# Side-chain replacements in a minibinder against a glyoxalase superfamily enzyme

This site asks a binder to cover a broad nonpolar surface while accommodating the charges around it. The target is a glyoxalase superfamily enzyme, possibly 3-demethylubiquinone-9 3-methyltransferase or one domain of it. Its helices present leucines and methionines, the neighboring strands add aromatic rings, and basic side chains occur in both regions. All structures and binding changes described here are computational predictions rather than experimental observations.

Target sequence: MQKITPFLWFDDNAEEAVAFYRTLFKDSCVDSVMPGSGGKAMGLSFTLEGQSFMALNGGPVYQLTPAFSMYVNCETQEEVDRYWSALGEGGKEQRCGWLVDRFGLSWQIIPKSLSAMLQDSDCVRAARVMQAMMTMGRIDIAALQAAFDGA

Starting binder, 91 residues: GKLDFDFSEKEKRQMKRQMRMMGRSIPNGNGMKLLFQIAAAAAFLLKDEKKADDISAVFAEFFKEMEKYLLKHGKMSEEDIEKIIEKVLDQ

Backbone model:
């Protein structure tokens, strides 16, 4: 186990949440399960795309907030759409690539090309990309590219 | 569109702070700062779902005004940024 591991507080559905994340991130596993009572785990450790996590079924005392978020660096519009659609189901689609999933975890679904556009832009192009981005929930790469190109 | 949305003075102050930060990054070519500033602005916009569309419209108009200014002048001072902020938020 890494020296520092993110620890996530869930009410009572950590197992369902982790099982769901594993359907989206293929390089993933459950590393261990700490048994609880009533047929539910007390907690578990898991890995998504090489990053280790721990999860607790800690009850409703604490709630996940946007102060912590999962940043997903997407290569294509298909990846953006797939993660956005799946993670947003039963949750809340927000702005500029942000969403909260049905378990209360916050996500940023961001195309890799956004950083390239902003880094490789003159100031006019940067203003155009920002203008377009501010009107988006799910990020539309073609729309960002069109803004970048002045179309 | 109309720029006189129903924002409190605290909300206007918070929006102006974010606009200044992002507005400075554009003329200075600080694209990596813009990525972090987008995340901060988005988190702020998420606080009140009822106002999120209005806030997004104000920010989009801010960047639209910046684009127009930069096309005409090629550069932008901090004083110019403040004038644009006043135009989109205080009018």

Binder helix 1 places I26 against target C123, A126 and A127. Helix 2 runs from target L114 and L118 past M130 to the strand residues around W98. Helix 3 covers target M134 and forms three salt bridges, from binder E49, D53 and E67 to target K92, R95 and R128, respectively. The starting design is the first running best.

## 1. S56->G/L71->E

S56->G/L71->E is predicted to weaken binding. On helix 3, glycine gives up the hydrogen bond from binder S56 to the backbone of target M134. E71 keeps the leucine's contact with target V124 and adds a salt bridge to R128, while binder L46 loses contact with target R95. The new ion pair may not repay the cost of a charge beside nonpolar V124, but the two replacements cannot be judged separately. Neither is kept.

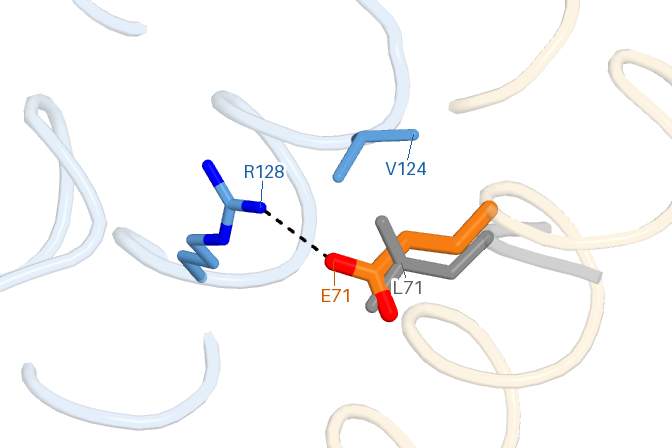
Binder L71->E near target V124 and R128, with the old side chain in gray, the new one in orange and target residues in blue. Dashes in these pictures mark polar contacts in a single prediction; some don't hold up in repeat predictions, and the text doesn't count them.

## 2. L46->G/E67->R

For L46->G/E67->R, the prediction is reduced binding. Binder L46, on helix 2, lies across target Q94, R95 and W98, whereas glycine only grazes Q94. R67 still touches target R128 but exchanges a salt bridge for a meeting of like charges. Both changes are plausibly costly, and a new contact between binder L45 and target R95 does not rescue the variant.

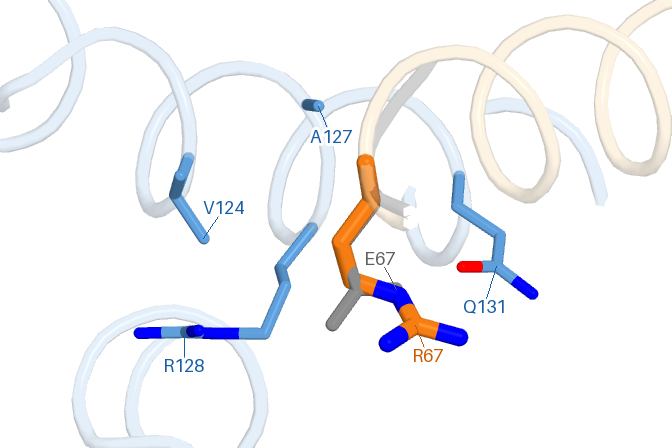
Binder E67->R with target V124, A127, R128 and Q131.

## 3. A39->P/L70->I

A39->P/L70->I is computed to be unfavorable for binding. Both new residues gain contacts: P39 settles against target W98, and I70 reaches V124 as well as C123. However, binder A42 loses target W98 and binder L46 loses target R95. Proline lacks the amide hydrogen needed for helical hydrogen bonding, so distortion of helix 2 is one possible explanation. The starting design remains the running best.

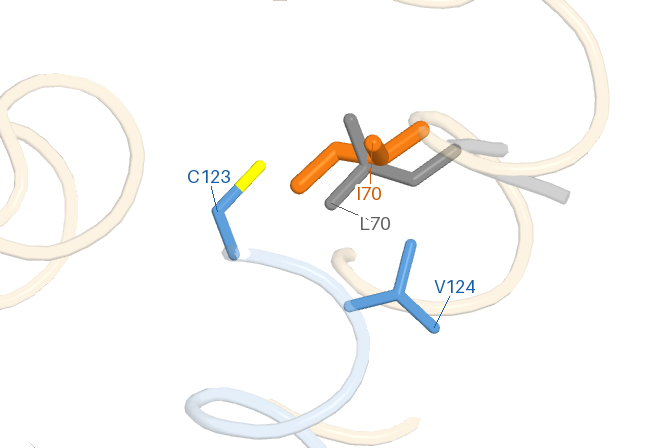
Binder L70->I beside target C123 and V124.

## 4. D53->E/F63->Q

With D53->E/F63->Q included, the binder is expected to underperform the running best by a wide margin. No reliable binding arrangement emerges, so the new contacts are unknown. In the running best, binder D53 pairs with target R95, and F63 rests on target M130, Q131 and M134. Lengthening the acid could disturb the ion pair, and glutamine is a poor chemical substitute for a ring between methionines. Both explanations are tentative, and the variant is dropped.

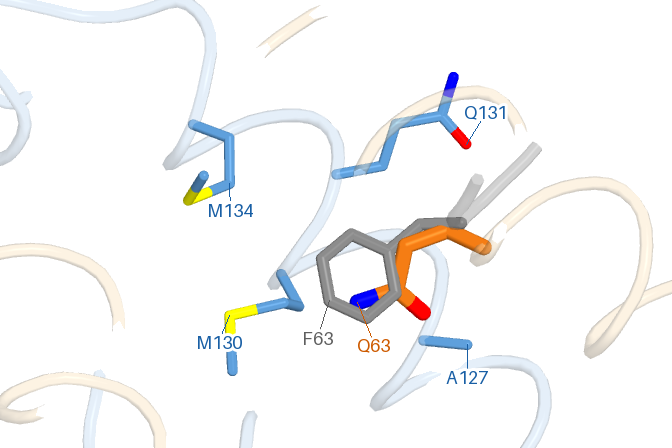
Binder F63->Q with target A127, M130, Q131 and M134.

## 5. L34->Y/E49->H/S56->D

L34->Y/E49->H/S56->D sharply weakens predicted binding. The binder shifts on the target. Y34 does not maintain the leucine's contacts with target L118 and M130, and H49 loses the salt bridge to K92. D56 trades the hydrogen bond to target M134 for a salt bridge with R95.

Binder L35 also leaves target L114 and S115, and binder I38 leaves M133. New contacts from binder I26 to target M130 and from binder E67 to target V124 apparently cannot offset this loosening of helix 2. None of the replacements is retained.

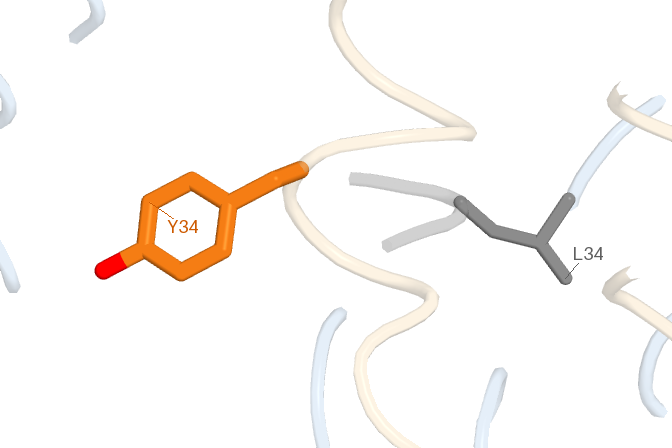
Binder L34->Y, with the earlier binder superimposed on the variant's pose and no target residue near enough to be drawn.

## 6. L34->N/A39->I/A60->I

The predicted effect of L34->N/A39->I/A60->I is reduced binding. Small, polar N34 abandons target L118 and M130, and I39 makes no persistent contact where alanine skimmed W98 and Q108. On helix 3, I60 reaches target M134 more fully than alanine does. Elsewhere, binder I26 loses target A127 and binder A42 loses target W98. The nonpolar packing lost probably outweighs that gained, and the variant is set aside.

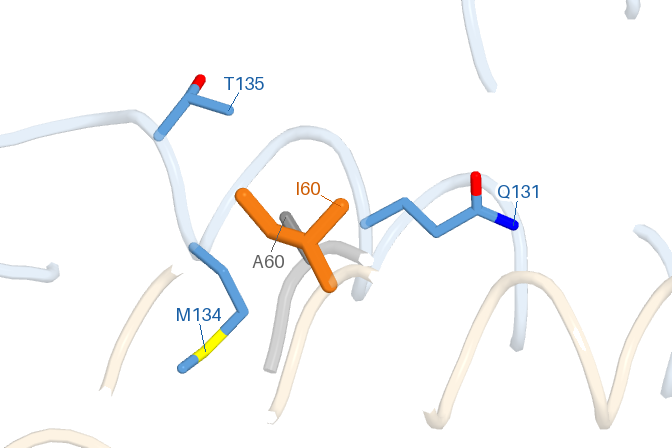
Binder A60->I facing target Q131, M134 and T135.

## 7. M22->L/A60->V

M22->L/A60->V is unfavorable for binding in the model. Position 22, on helix 1, only brushes target M130 with either side chain. V60 meets target M134, and binder F63 gains a backbone hydrogen bond with target Q131. Meanwhile, binder M32, A42 and L46 lose target Q119, W98 and R95, respectively. Extra bulk at position 60 may displace helix 2 indirectly, although a contribution from L22 cannot be excluded. The running best is unchanged.

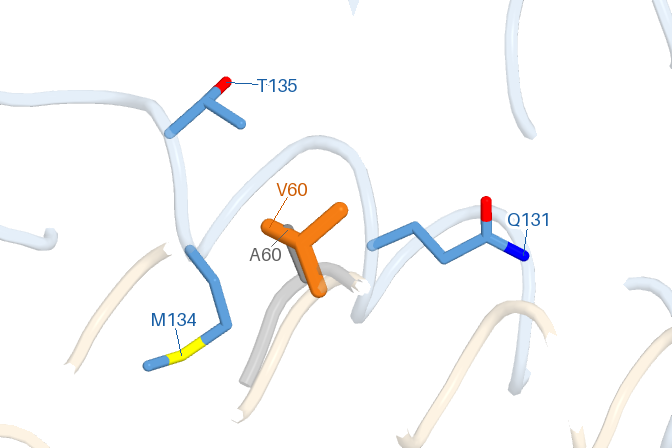
Binder A60->V alongside target Q131, M134 and T135.

## 8. L34->F/F63->Y

A binder carrying L34->F/F63->Y is predicted to underperform the running best. Y63 preserves the ring's contacts with target M130, Q131 and M134, but F34 has no lasting contact with the target. Binder L35 loses target L114 and binder A42 loses C96, while binder I26 gains target M130.

Tyrosine, asparagine and phenylalanine at position 34 all disengage, suggesting that leucine's shape matters as well as its hydrophobicity. The added hydroxyl at position 63 could also carry a cost. Neither replacement is kept.

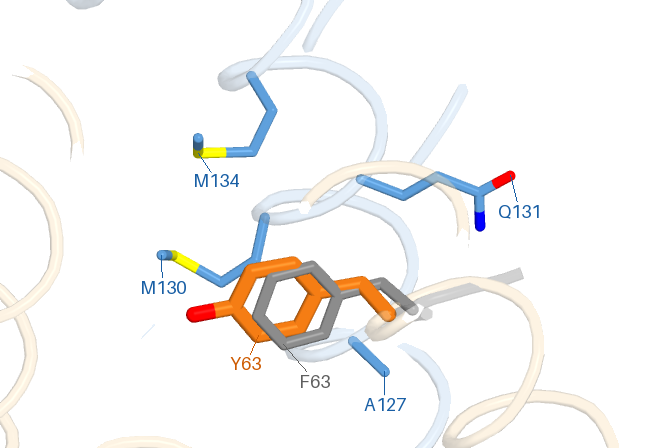
Binder F63->Y with target A127, M130, Q131 and M134.

## 9. A52->V/A60->R/L71->I

A52->V/A60->R/L71->I weakens binding in the prediction. V52 contacts target R95 more fully, R60 spreads across Q131, M134 and T135, and I71 retains V124. The only loss is between binder L46 and target R95, so the contacts do not readily explain the result. Each enlargement of A60 has added contact within a variant predicted to be weaker, but always alongside other changes. The starting design still stands.

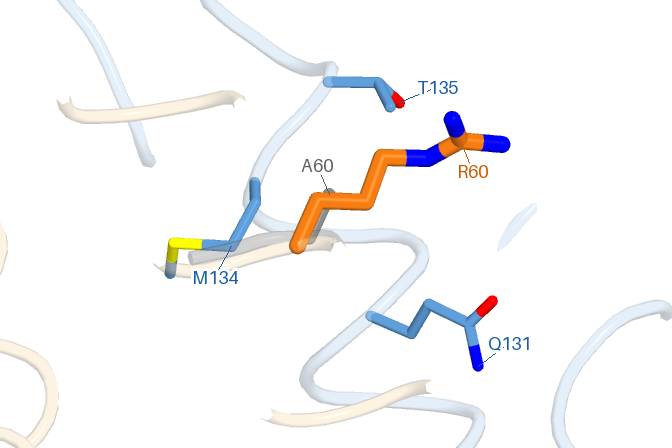
Binder A60->R near target Q131, M134 and T135.

## 10. S56->Y/L70->M/L71->W

For S56->Y/L70->M/L71->W, the model predicts greatly reduced binding. Y56 replaces the serine's hydrogen bond with packing against target R95, C96 and M134. M70 and W71 reach only the target residues that the leucines already cover, C123 and V124. Binder I26, M32 and L46 lose target A127, Q119 and R95, respectively. The added bulk on helix 3 may keep the other helices from seating properly, and the variant is discarded.

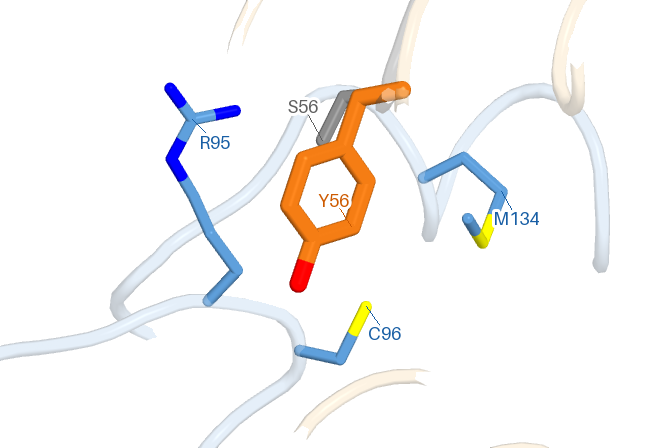
Binder S56->Y among target R95, C96 and M134.

## 11. D53->E/E67->A/L70->V

D53->E/E67->A/L70->V is predicted to be strongly unfavorable for binding. Two salt bridges disappear: E53 has only marginal contact with target R95, and A67 cannot pair with R128. V70 adds target V124 to C123. Binder L45 takes over target R95 from L46, while binder M32 loses target Q119 and L34 loses M130.

The missing ion pairs are a likely cause. E53 keeps its charge yet loses its bridge, which suggests that side-chain length matters here. The running best stays in place.

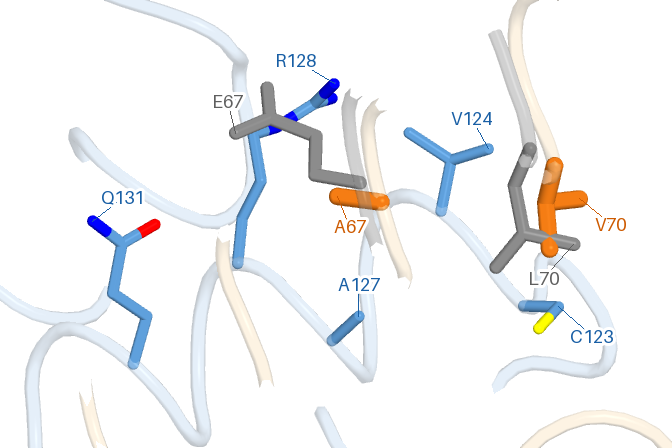
Binder E67->A/L70->V with target C123, V124, A127, R128 and Q131.

## 12. P27->A/L35->F

With P27->A/L35->F present, the binder is expected to outbind the running best. On helix 2, F35 keeps the leucine's contacts with target L114, S115 and L118 and extends to Y71 on a strand. A27, on helix 1, gives up only a glancing contact with target C123. Binder L34 loses target L118, and target R95 passes from binder L46 to L45.

The larger ring plausibly fills this nonpolar patch better, although removing proline may also help helix 1. Both replacements enter the new running best.

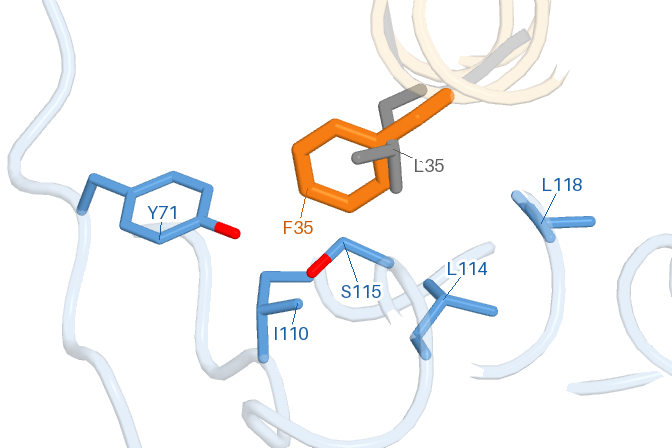
Binder L35->F with target Y71, I110, L114, S115 and L118.

## 13. L45->M/L46->M/S56->G

L45->M/L46->M/S56->G improves predicted binding. M45 maintains contact with target R95, while M46 keeps Q94 and W98 and regains R95. Flexible methionines may follow this strand surface better than branched leucines. Binder I38 also gains target C96.

G56 surrenders the hydrogen bonds that serine makes in the running best to target R95 and the M134 backbone. Those bonds appear dispensable here, but glycine also occurs in variant 1, predicted to be weaker, and is not shown to help by itself. This variant becomes the running best, with all three replacements.

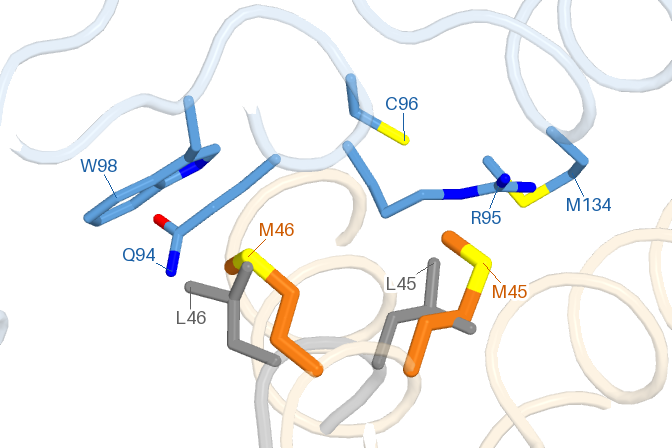
Binder L45->M/L46->M with target Q94, R95, C96, W98 and M134.

## 14. M32->Q/A40->G

M32->Q/A40->G makes little difference to computed binding. On helix 2, Q32 only skims target Q119, which methionine contacts more fully. Position 40 has no consistent target contact before or after. The Q119 contact therefore seems to contribute little, and the running best keeps M32 and A40.

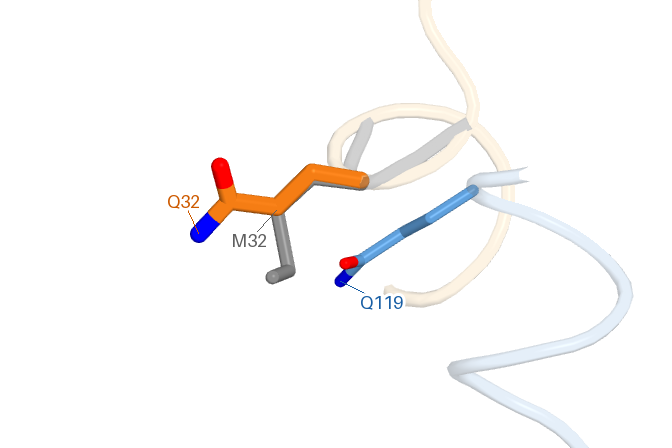
Binder M32->Q next to target Q119.

## 15. I26->L/A42->V

I26->L/A42->V is predicted to be about neutral for binding. L26 covers target C123, A126 and A127 as isoleucine does. V42 adds target R95 and W98 to the alanine's contact with C96. Binder I38 gains target M134, and binder A60 gains target Q131. These additions bring no clear predicted benefit, for reasons the contacts do not reveal, and neither replacement is adopted.

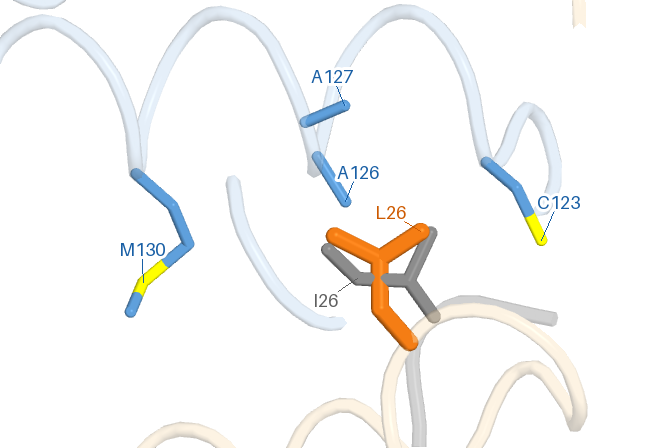
Binder I26->L with target C123, A126, A127 and M130.

## Final design and requirements of the site

The best design overall is variant 13, which carries P27->A/L35->F/L45->M/L46->M/S56->G. It is predicted to bind better than the starting design, and its interface is modelled with confidence.

Final sequence: GKLDFDFSEKEKRQMKRQMRMMGRSIANGNGMKLFFQIAAAAAFMMKDEKKADDIGAVFAEFFKEMEKYLLKHGKMSEEDIEKIIEKVLDQ

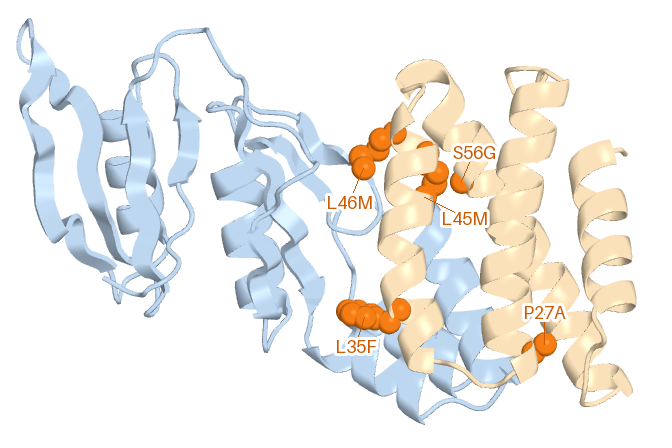
The final complex, with the target in pale blue, the binder in pale orange and the side chains that differ from the start as orange spheres.

Because every variant combines replacements, preferences at single positions are inferences. The predictions favor a nonpolar face on binder helix 2. F35 lies against target Y71, I110, L114, S115 and L118, with L34 and I38 covering target M130. Binder M45 and M46 follow the strand around target R95, with M46 reaching W98. On helix 3, binder F59 and F63 cover target M134, while aliphatic residues at binder positions 26, 70 and 71 cover the patch around target C123 and V124.

The predictions also favor keeping three binder acids: E49 for target K92, the short D53 for R95, and E67 for R128. Small residues appear to suit binder positions 56 and 60, while conservative changes at 26, 32, 40 and 42 seem tolerated. The changes to avoid, on this computed evidence, are removing or reversing those charges, lengthening D53, placing aromatic or polar residues at 34, stripping the side chain from 46, replacing the ring at 63 with a polar group, inserting proline into helix 2 and crowding helix 3 merely to add contacts.